# Fitting a minibinder to a tail fiber assembly protein

The site on this tail fiber assembly protein posed a mixed chemical problem. Aromatic and aliphatic side chains, which favor burial, lay among acidic groups and exposed backbone, which need water or polar partners. An 83-residue helical minibinder had to accommodate both. All structures and effects described here came from prediction, with no binding measured.

Target sequence: MIYFSATTGGFYPQEWKEEYLATGSWPDDALLLTKKEQTKYWKHVPATGKMLGVMKGRPVWLDIPPLPAPHGDTLAALARRHRDAFIKTTDSITVIDYSIDDSPLTDTQRAELTATRAAYRAWPTVENWPRVELPELPQWLLIEAVNQGYIVPDWPPVV

Starting binder: LRSLRRLLRAAVEAFEEARRRGAATPAFRRALRRDFRYIRRTAEQYPPRELNQVGQELGLPAAGSSRQFVEGYQRWLARKARE

Each trial mutated the template, meaning the best design so far, and was compared with it.

## Helix 3 and the target's backbone

With the first trial's Gln56→Asn and Leu77→Gln, predicted affinity rose. The binder's Gln56 had rested against the target's Phe11 and Trp42 and hydrogen-bonded to the backbone of Lys43 and His44. The shorter Asn kept both aromatic contacts and bonded to the backbone of Tyr41 and Lys43, perhaps a better fit for its amide. Position 77, in helix 4, made no lasting contact in either form. Neither mutation was tested alone, and both entered the template.

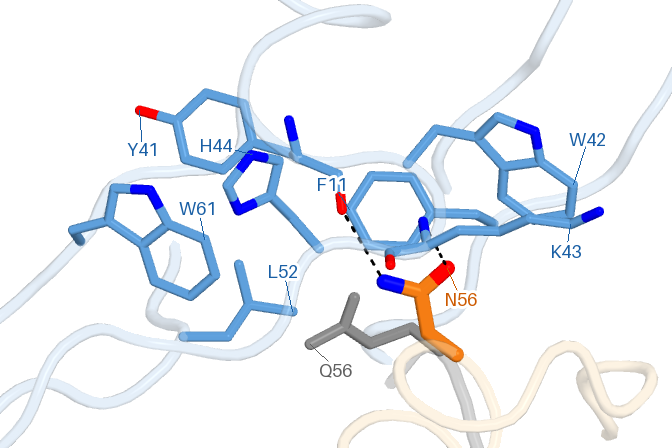
Gln56→Asn near the target's Phe11, Tyr41, Trp42 and Lys43, with the old side chain gray, the new one orange and target residues blue. In every panel, a dashed line is a polar contact in that particular model; some don't hold up in repeat predictions, and the text doesn't count them.

For Arg49→Lys, affinity was expected to stay put. Arg49 had only grazed the target's Ala6 to Gly9, while Lys lay against Thr8. Either long, positive side chain seemed acceptable here, and the template kept Arg.

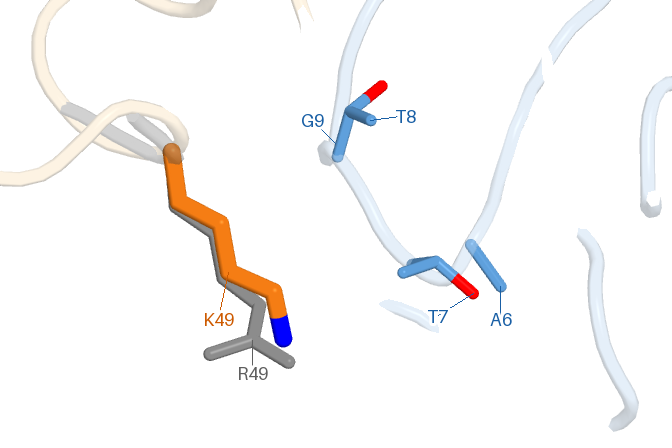
Arg49→Lys beside the target's Ala6 to Gly9.

The model estimated that Asn56→Asp greatly diminished binding. Asp still touched the target's Phe11 and bonded to the Lys43 backbone, but lost Trp42 and the bond to Tyr41. Although similar to Asn in shape, Asp carries a charge and its side chain cannot donate a hydrogen bond, probably a poor match for aromatic rings and backbone carbonyls. Asn stayed.

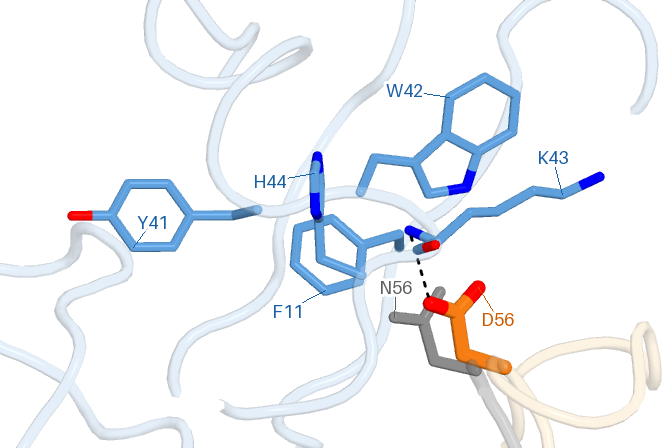
Asn56→Asp among the target's Phe11 and Tyr41 to His44.

## Helices 1 and 2 along the target's helical face

With Arg41→Lys in helix 2, computed affinity stayed about where it was. Both side chains leaned on the target's Val146 and Asn147, but only Arg bonded to the Asn147 backbone. That bond appeared dispensable, though the template was left unchanged.

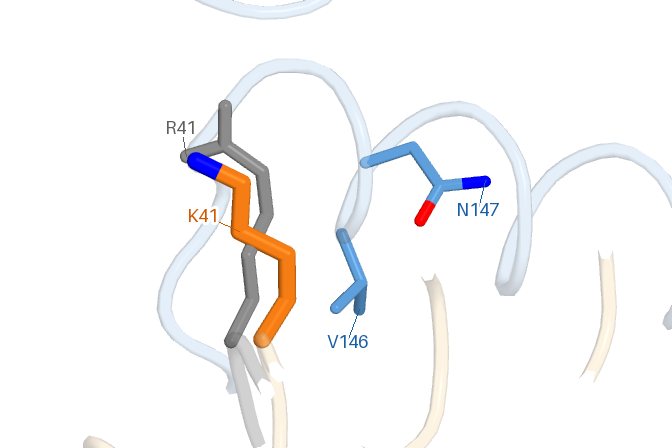
Arg41→Lys beside the target's Val146 and Asn147.

Pairing Leu7→Phe with Ala10→Asn in helix 1 was predicted to decrease affinity. Leu7 had nestled against the target's Leu142 and Val152, whereas Phe met Gln139 instead. Asn10 lost alanine's contact with Gln139, and the binder's Ser3 lost its hydrogen bonds to Pro153 and Asp154. The larger side chains may have displaced the helix, and the pair was dropped.

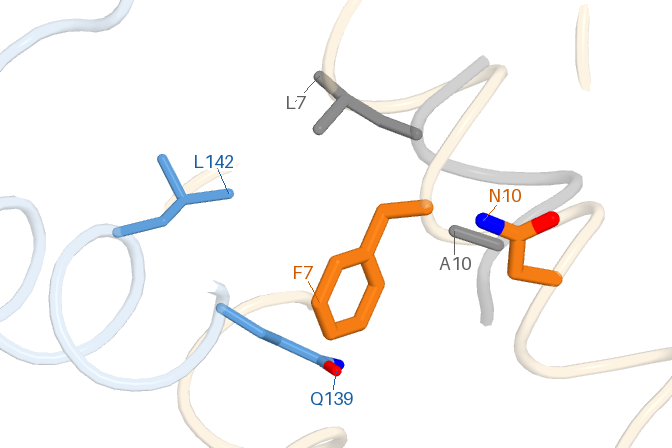
Leu7→Phe and Ala10→Asn near the target's Gln139 and Leu142, with the old binder laid onto the new pose.

The model estimated that Arg34→His with Ala62→Phe weakened binding. In helix 2, His kept contact with the target's Ile100 and bonded to Glu144 and Asn147, but gave up arginine's salt bridge to Asp101. In the binder's loop, Ala62 had fitted against Gly10 and Tyr12, with a backbone bond to Tyr20; Phe touched Trp16 instead. Lost charge pairing or added bulk could have explained the result, and neither mutation was kept.

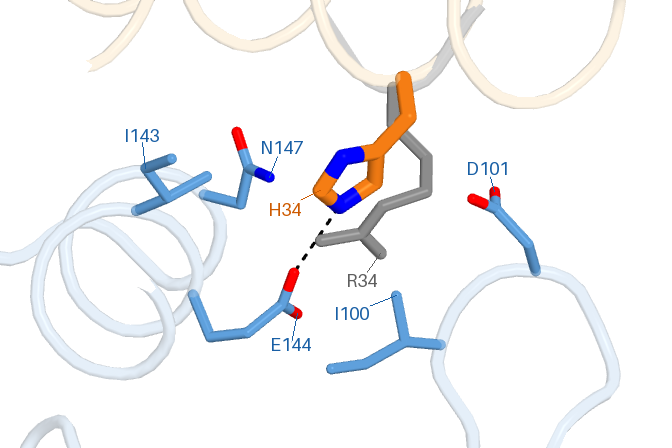
Arg34→His near the target's Ile100, Asp101, Glu144 and Asn147.

With Ala10→Ser, predicted affinity held roughly steady. Serine preserved the contact with the target's Gln139, which also gained a hydrogen bond from the binder's Glu13. Either small residue apparently fitted, and Ala remained.

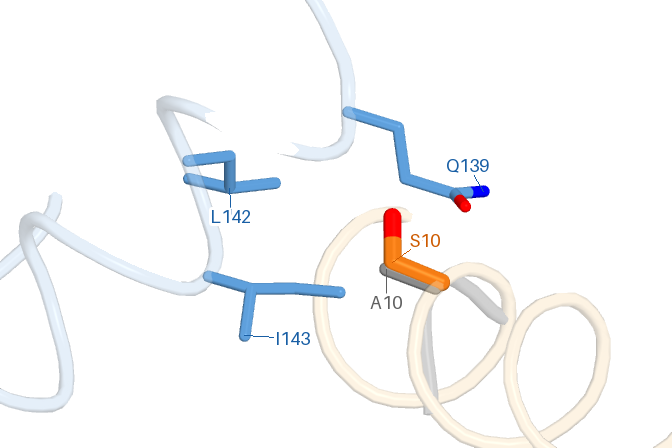
Ala10→Ser near the target's Gln139, Leu142 and Ile143.

Under Leu7→Ala and Asn56→Gln together, affinity was expected to drop sharply. Alanine no longer reached the target's Leu142 or Val152. Gln56 kept the aromatic contacts but traded the backbone bond with Tyr41 for one with His44. Both a stripped hydrophobic contact and an overlong amide were plausible causes, and the pair was discarded.

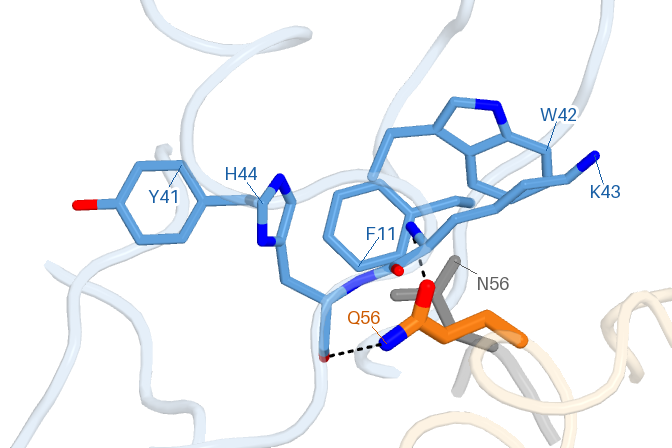
Asn56→Gln near the target's Phe11 and Tyr41 to His44.

The model estimated that Tyr38→Arg in helix 2 reduced binding. Tyr had covered the target's Ile143 and Val146, with a backbone bond to Asn147. Arg touched all three and also bonded to Asn147, while the binder's Arg41 lost Val146. A broad ring probably suited this nonpolar patch better than a flexible, charged chain, so Tyr stayed.

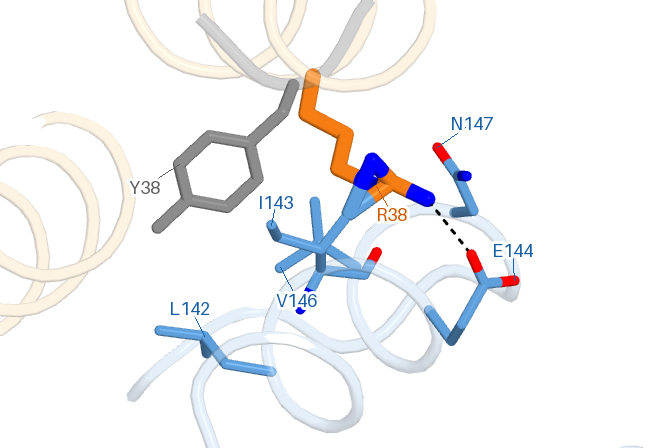
Tyr38→Arg against the target's Ile143, Val146 and Asn147.

## Charged patches and their nonpolar neighbors

With Arg34→Asp and Glu57→Asp, computed affinity fell steeply. Asp34 lost arginine's contacts with the target's Ile100 and Asp101, and the binder's Arg30 also left Asp101. In helix 3, the shorter Asp57 retained Val45 but no longer reached Pro46. Reversing a charge opposite an acidic residue was a likely cost, though not separable from the shortening. Neither mutation was adopted.

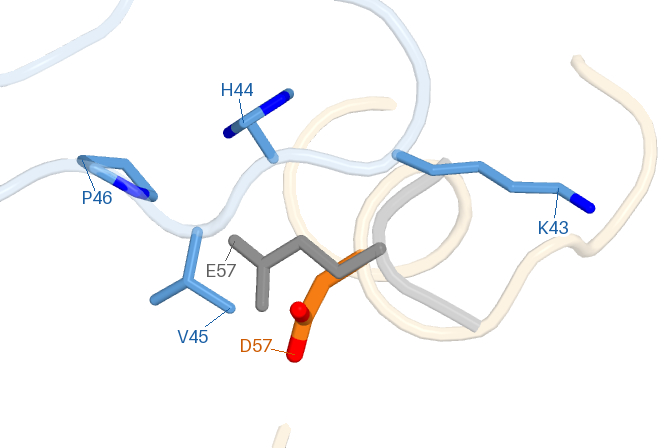
Glu57→Asp beside the target's Val45 and Pro46.

For Ala14→Tyr in helix 1, affinity was predicted to change little. Ala had scarcely reached the target's Gln139 and Ile143, while Tyr settled against Ile143. The added contact brought no evident benefit, and the template kept Ala.

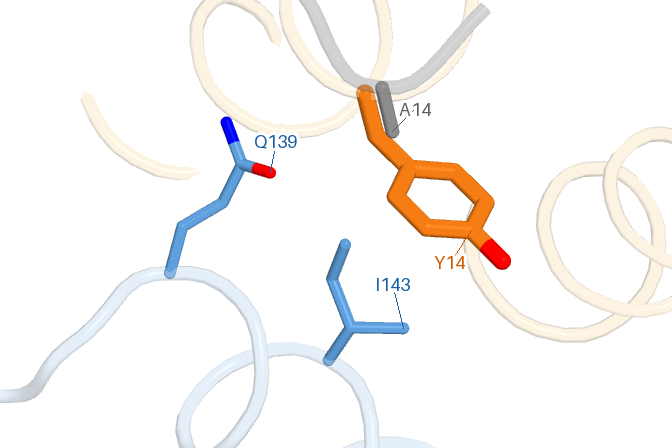
Ala14→Tyr near the target's Gln139 and Ile143.

The model estimated that Leu1→Trp with Leu7→His left binding essentially unchanged. Leu1 had only brushed the target's Asp154, and Trp bonded to it through the binder's backbone. His7 kept Val152 but lost Leu142, while the binder's Ser3 and Gln53 gained bonds to the target's backbone. Leucine was therefore replaceable at position 7 in this pairing, possibly because gains offset losses. The template stood.

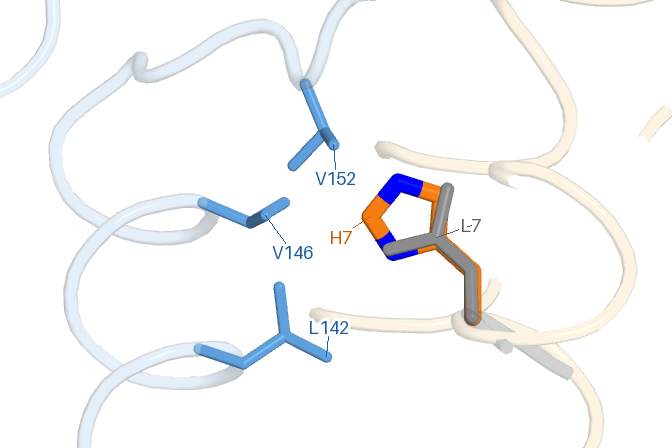
Leu7→His near the target's Leu142, Val146 and Val152.

With Tyr38→Ile and Pro61→Asp, predicted affinity declined. Ile retained the target's Ile143 but lost Val146 and the backbone bond to Asn147. In the binder's loop, Pro61 had lain against Trp16, whereas Asp sat close to the like-charged Glu19. Reduced coverage and repulsion may both have contributed, and the pair was set aside.

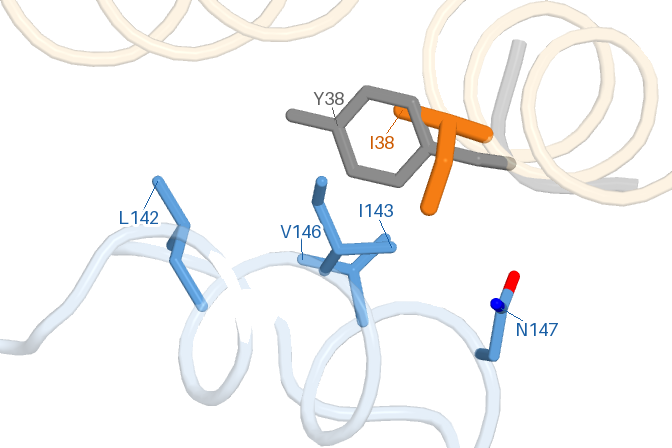
Tyr38→Ile near the target's Ile143, Val146 and Asn147.

## Around the target's Val146 and Val152

Given Ser3→Ala and Phe36→Gln, affinity was expected to increase. Ala3 kept the contact with the target's Val152 and the backbone bond to Asp154, but shed serine's other bonds to Pro153 and Asp154. Position 36, in helix 2, had no persistent target contact before or after. The contacts did not explain the gain, although alanine's preference for helices might have helped. Both mutations joined the template.

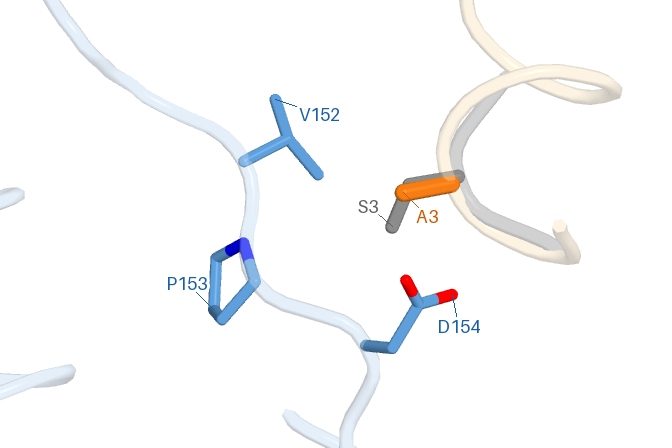
Ser3→Ala beside the target's Val152, Pro153 and Asp154.

The model estimated that Thr42→Val in helix 2 boosted binding. Both residues merely skimmed the target's Val146, so contacts offered no clear explanation. Replacing a hydroxyl with a methyl may have suited the nonpolar surroundings, and Val was carried forward.

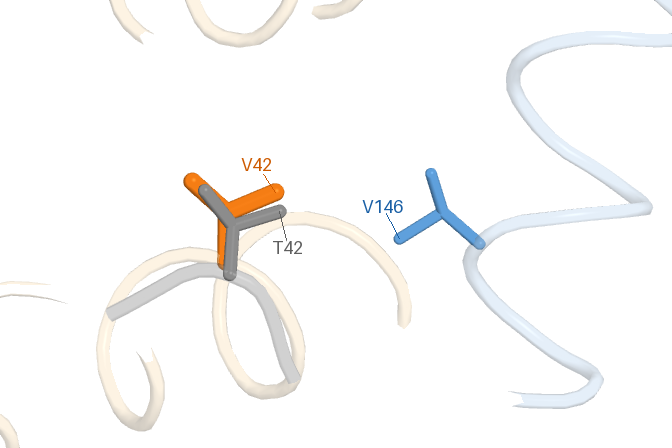
Thr42→Val near the target's Val146.

## The whole interface

The best design combined Ser3→Ala, Phe36→Gln, Thr42→Val, Gln56→Asn and Leu77→Gln. It was predicted to bind far better than the starting binder, with a confidently modelled interface.

Final binder: LRALRRLLRAAVEAFEEARRRGAATPAFRRALRRDQRYIRRVAEQYPPRELNQVGNELGLPAAGSSRQFVEGYQRWQARKARE

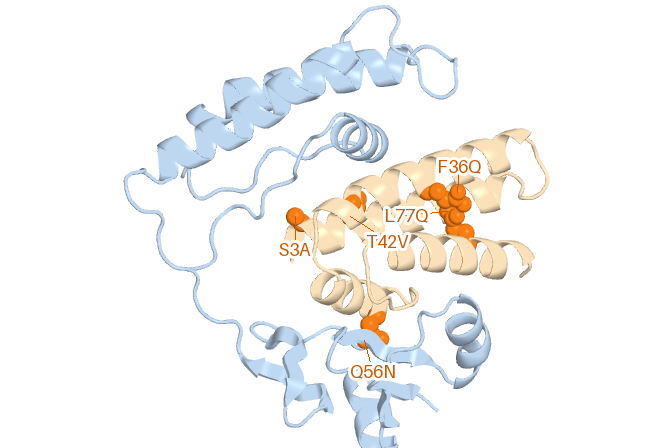
The final complex, with the target pale blue, the binder pale orange and side chains that differ from the start as orange spheres.

The predictions favored a neutral amide, Asn, at binder position 56, against the target's Phe11, Trp42 and nearby backbone. They favored Tyr38 over the target's Ile143 and Val146, with Val42 nearby. Less certainly, since the evidence came from paired mutations, they favored Arg34 opposite Asp101, Glu57 reaching Pro46, Pro61 against Trp16, and small side chains at 3, 10 and 62. Leu7 covered Leu142 and Val152, although His was tolerated in one pairing. Positions 41 and 49 accepted either Arg or Lys.

The clearest choices to avoid were Asp at 56 and Arg at 38. Paired trials also cautioned against acids facing the target's Asp101 or Glu19, Ala or Phe at 7, Ile at 38, and bulk at 62. Overall, the predictions favored side chains matched in size and charge to their surroundings, and extra contacts alone did not guarantee a gain.